# A minibinder against a bacterial rubrerythrin diiron-binding domain-containing protein

The binder covers a helical surface of a bacterial rubrerythrin diiron-binding domain-containing protein, where aromatic and aliphatic side chains lie among charged ones. It is an 81-residue minibinder that meets this surface with its first two helices. Every structure here is a computational prediction, and every outcome is calculated from the modelled interface rather than measured.

Target sequence: MENKNDDVLELMRSYELLLKDLYALFALKISEEKEFWLKLSEEENKHAYWLEVLGANMQKQNISLNGDDRFNLPLMKSSISHIQESLEDFKKVEISLFDALTFASDMENSMIEKKFFEVFYGINDDFDRVMKLLKEETIAHSQRIEEKLKKCSTC

Starting binder: MSKLEARLDLLEAMVEALMMDIEYSKDRLREIVEDFREAVKGFPEFDGLVEELRKAVDEGSKEKITEALKRLREAVRARLQ

Each trial is compared with the current lead, the best design so far. Mutations always refer to the binder.

## Helix 1 and its neighbour, helix 2

Trial 1, Met20Trp at the end of helix 1, gives a predicted loss in affinity. The methionine rests against target Glu42 and Lys46, whereas the variant cannot be placed reliably on the target. The rigid indole may be too bulky for this charged edge.

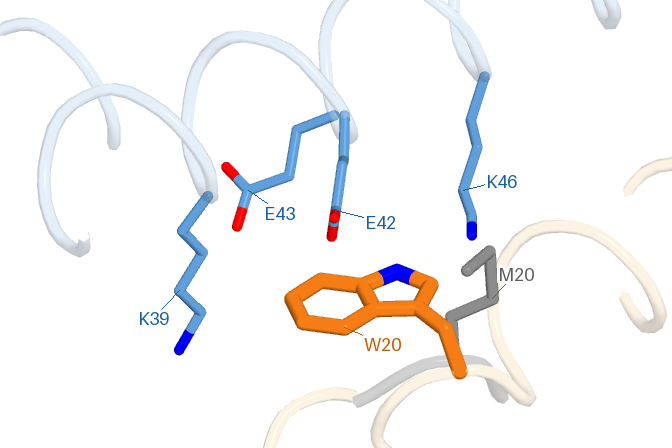
Met20Trp near target Glu42 and Lys46, with the old side chain gray, the new one orange and target residues blue. These views use one predicted model apiece and draw its polar contacts as dashes; the text follows the consensus of the predictions, so the two can differ.

In trial 2, Ile32Glu on helix 2 is predicted to be harmful. Ile32 lies against target Arg129. Although glutamate could in principle pair with arginine, no dependable complex emerges, suggesting that nonpolar packing is more useful here.

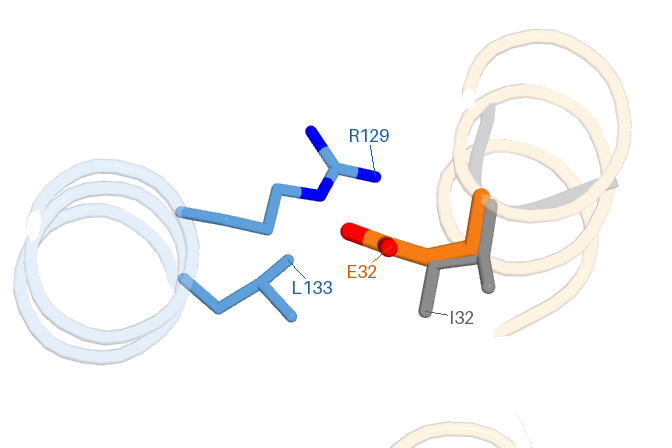
Ile32Glu, overlaid on the earlier pose, beside target Arg129 and Leu133.

With Ala13Ile on helix 1, trial 3, predicted affinity rises sharply. Alanine touches only target Val53, while isoleucine also reaches Trp50, probably burying more hydrophobic surface. The binder shifts, gaining contacts with target Lys60 and Gln61 while its Leu10 leaves target Leu54 and Val130. This variant becomes the current lead.

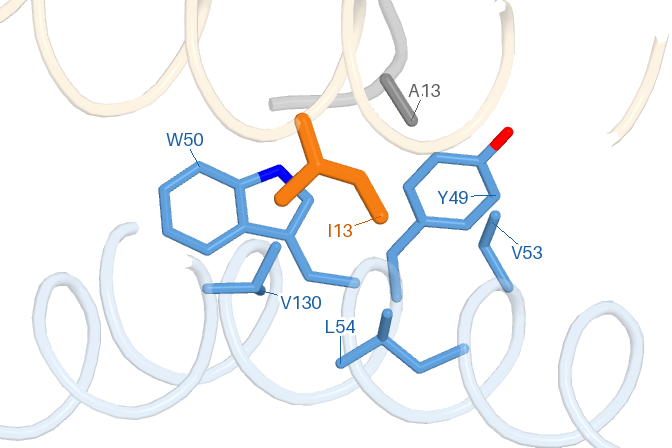
Ala13Ile among target Trp50, Val53 and Val130.

Trial 4 combines Asp9Asn and Ile13Lys, for a large predicted loss. Asp9, on helix 1, touches target Val53, hydrogen-bonds to Asn57 and forms a salt bridge with Lys60. The pair removes that negative charge and puts a positive one where Ile13 meets target Trp50 and Val53. The variant's placement is uncertain, and either mutation could be responsible.

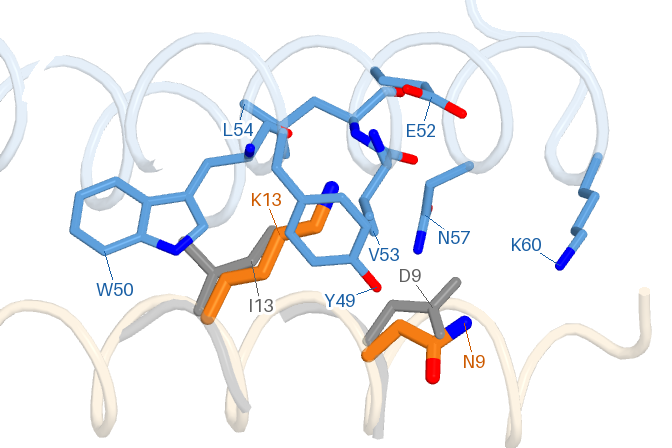
Asp9Asn and Ile13Lys, overlaid on the earlier pose, near target Trp50, Val53, Asn57 and Lys60.

The Asp9Glu variant of trial 5 is predicted to bind much more weakly. Glutamate keeps the hydrogen bond to target Asn57 but loses the Val53 contact and Lys60 salt bridge. In this lead's geometry, the extra methylene seems to misplace the carboxylate.

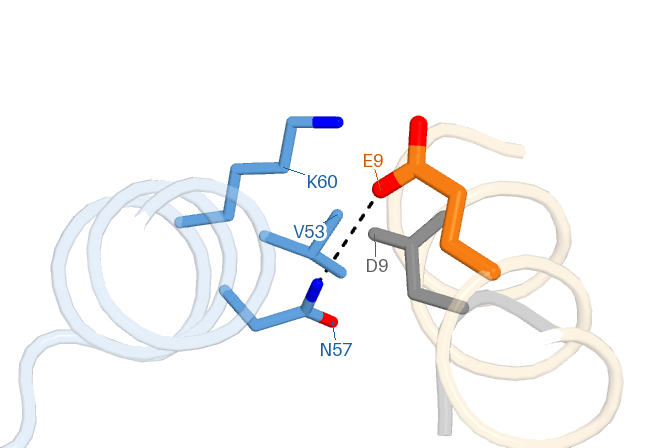
Asp9Glu beside target Val53, Asn57 and Lys60.

Predicted affinity falls steeply with Glu16Val on helix 1, trial 6. Glu16 lies against target Trp50 and hydrogen-bonds to it. Valine is shorter and its side chain cannot accept that bond, which may be why no reliable binding mode is found.

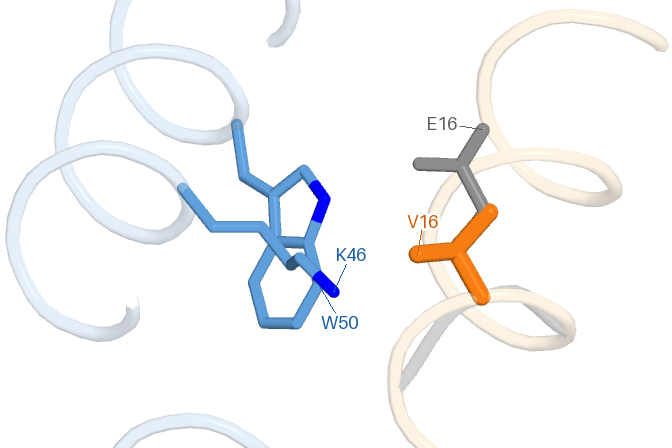
Glu16Val, overlaid on the earlier pose, near target Lys46 and Trp50.

Trial 7, Arg28Trp on helix 2, is predicted to be very harmful. Arginine forms a salt bridge with target Glu136 that a neutral indole cannot replace. The variant has no well-defined position on the target, so this pairing may help to anchor helix 2.

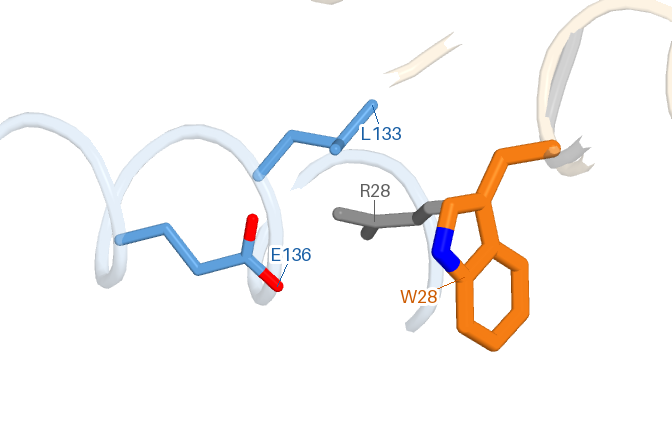
Arg28Trp, overlaid on the earlier pose, beside target Leu133 and Glu136.

## The rim near target Lys46 and Trp50

Trial 8, Met20Glu, brings a predicted gain. In the current lead, Met20 touches target Glu43 and Glu137, whereas glutamate only grazes Lys46. Binder Leu10 and Met14 gain contacts with target Asn57 and Asp126 respectively, while binder Glu5 loses its salt bridge and Asp9 its packing and hydrogen bond. An acid near lysine may help, but the contacts do not clearly explain the result. Glu20 is carried forward.

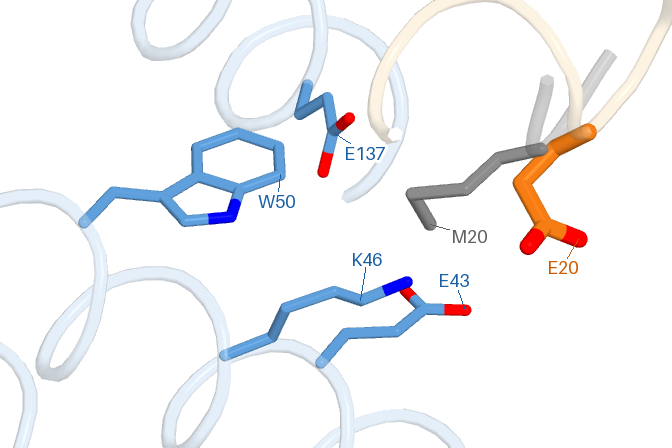
Met20Glu among target Glu43, Lys46, Trp50 and Glu137.

Trial 9 repeats Glu16Val on the new lead, and predicted affinity decreases greatly. Here Glu16 only brushes target Trp50, and valine makes no consistent contact at all. The binder moves, losing the backbone hydrogen bond from its Ala6 to target Asn57 and the contact between its Leu10 and target Phe127. Even a lightly engaged residue may help to set the helix's position.

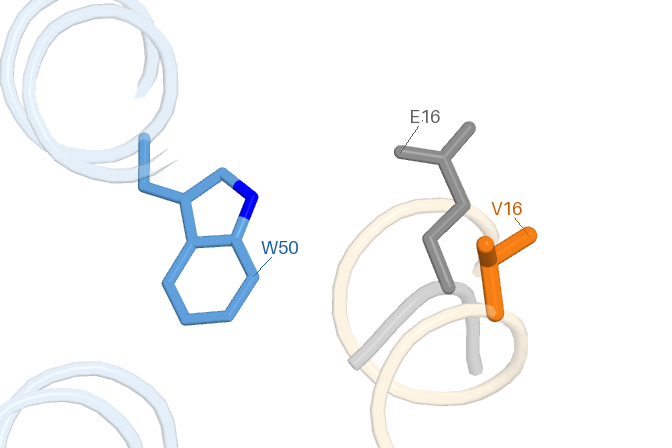
Glu16Val beside target Trp50.

Glu16Ile, trial 10, also gives a large predicted loss. With isoleucine replacing the glutamate that skims target Trp50, the complex cannot be modelled with confidence. Valine and isoleucine both lack a polar tip and branch at the beta carbon, which can disfavor a helix, so either feature could matter.

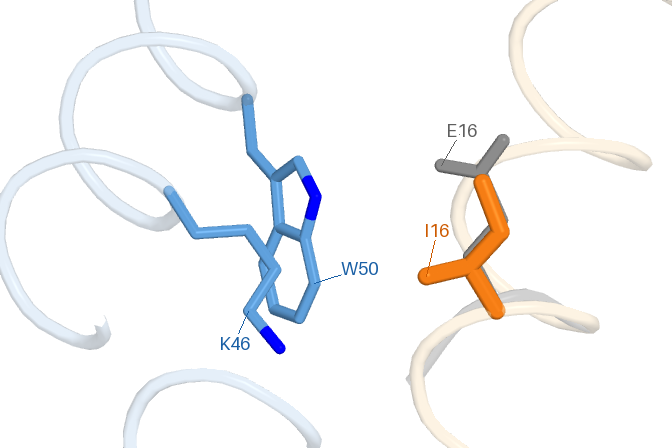
Glu16Ile, overlaid on the earlier pose, near target Lys46 and Trp50.

## Along the target helix from Asp126 to Glu137

In trial 11, Leu18Asp on helix 1 is predicted to be strongly harmful. Leu18 sits against target Leu133, and the variant finds no trustworthy placement. A short, charged side chain probably pays to shed its water beside that leucine and gets little in return.

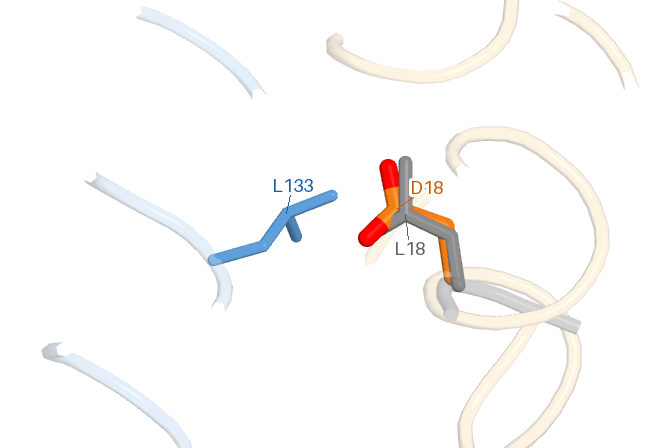
Leu18Asp, overlaid on the earlier pose, beside target Leu133.

Trial 12 makes Leu10Gln on helix 1, and predicted affinity falls a long way. Leucine touches target Asn57, Asp126 and Phe127, while glutamine retains only Asp126. The binder repositions, making new contacts with target Val53 and Asn57, but its Arg7 loses the salt bridge to target Asp126 and its Ile13 leaves target Trp50. A nonpolar residue here appears to hold the helix in register.

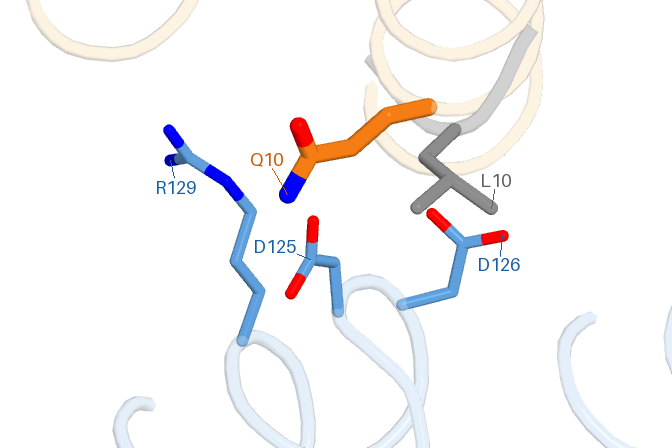
Leu10Gln, with the old binder overlaid on the new pose, near target Asp125, Asp126 and Arg129.

With Ala17Thr on helix 1, trial 13, the binder is predicted to bind far more weakly. Both residues contact target Trp50 and Leu133, so the contacts leave the result unexplained. One possibility is the cost of burying a hydroxyl between hydrophobic side chains.

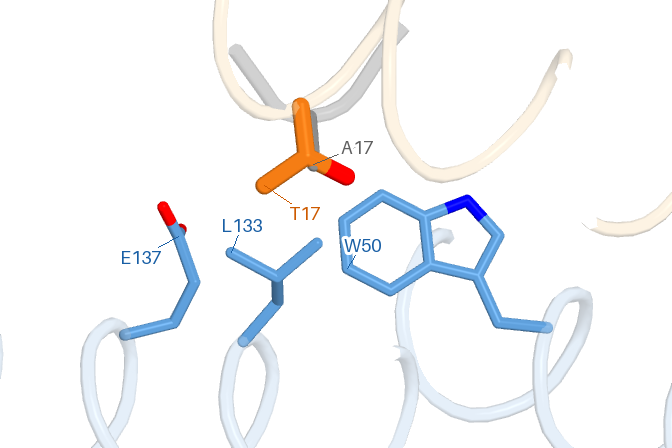
Ala17Thr among target Trp50, Leu133 and Glu137.

Predicted affinity decreases with Met14Arg on helix 1, trial 14. Methionine spans target Asp126, Arg129, Val130 and Leu133. Arginine keeps only the Arg129 and Leu133 contacts and brings its positive charge close to that of Arg129. Lost packing and repulsion probably both contribute.

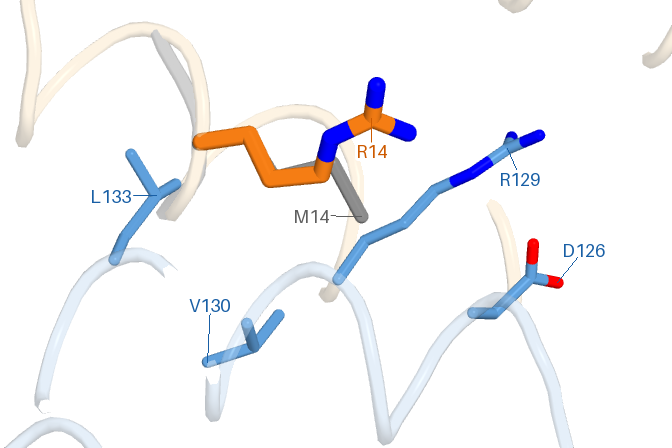
Met14Arg among target Asp126, Arg129, Val130 and Leu133.

## Helix 1 across target Trp50, Val53 and Asn57

Trial 15 pairs Asp9Glu with Ala17Ile, and predicted affinity increases. Asp9 only skirts target Val53, Asn57 and Lys60, whereas glutamate rests on Val53 and hydrogen-bonds to Asn57. Ile17 keeps alanine's contacts with target Trp50 and Leu133 and adds Leu134 and Glu137. Binder Glu16 now settles against target Trp50, and binder Glu20 forms a salt bridge with target Lys46. Neither mutation is tested alone on this lead, so the credit cannot be divided. Both are carried forward.

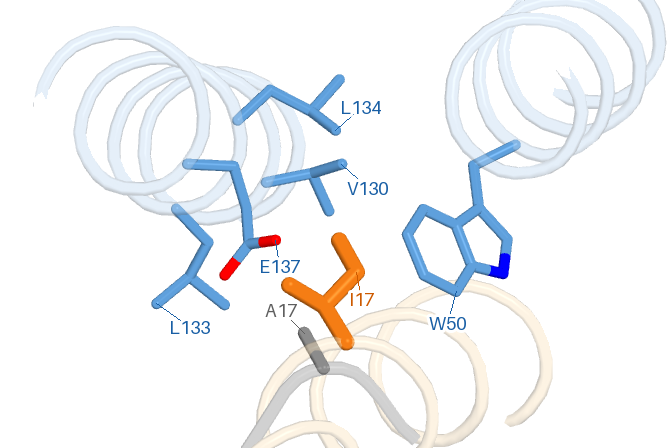
Ala17Ile among target Trp50, Leu133, Leu134 and Glu137.

Trial 16, Glu9Ala, produces a large predicted loss. Alanine still touches target Val53 but cannot make the side-chain hydrogen bond to Asn57. The binder shifts, rearranging its N-terminal contacts around target Lys60 and breaking the salt bridge between its Arg7 and target Asp126. The hydrogen bond may help to steady this lead's orientation.

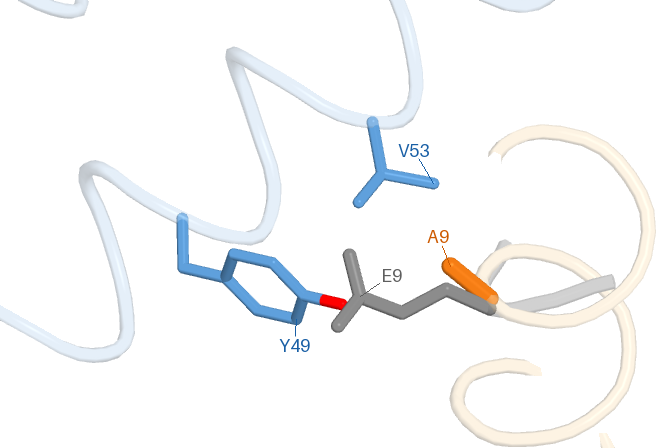
Glu9Ala, with the old binder overlaid on the new pose, near target Tyr49 and Val53.

## The whole interface

The best design is that of trial 15, carrying Asp9Glu, Ala13Ile, Ala17Ile and Met20Glu. It is predicted to bind much more tightly than the start, and its interface is modelled with confidence.

Final binder: MSKLEARLELLEIMVEILMEDIEYSKDRLREIVEDFREAVKGFPEFDGLVEELRKAVDEGSKEKITEALKRLREAVRARLQ

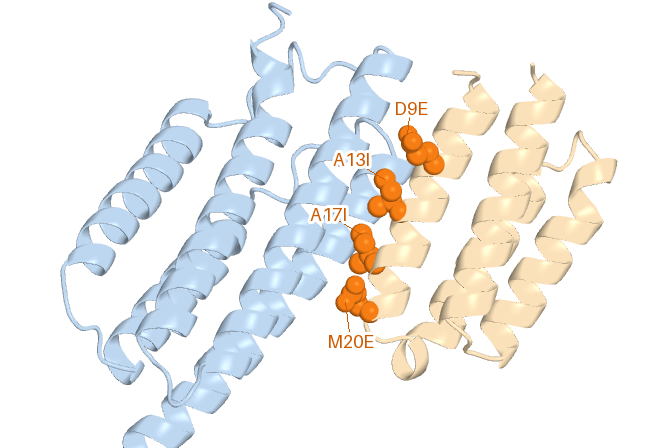
The final complex, with the target pale blue, the binder pale orange and side chains that differ from the start as orange spheres.

The predictions favor a hydrophobic stripe on binder helix 1, made of Leu10, Ile13, Met14, Ile17 and Leu18, covering target Trp50, Val53, Phe127, Val130, Leu133 and Leu134. Isoleucine at 13 gives the clearest single predicted gain, while isoleucine at 17 is supported only together with Glu9.

Around the stripe, they favor matched polar partners: binder Glu9 with target Asn57, binder Glu16 with target Trp50, and binder Glu20 with target Lys46. Salt bridges also join binder Arg7, Arg28 and Asp35 to target Asp126, Glu136 and Arg129 respectively, though of these three positions only 28 is tested. Position 9 depends on context, since Asp9Glu alone is predicted to be very harmful on an earlier lead.

On the binder, the predictions argue against polar or charged side chains within the stripe, valine or isoleucine at 16, tryptophan at 20 or 28, glutamate at 32 and alanine at 9.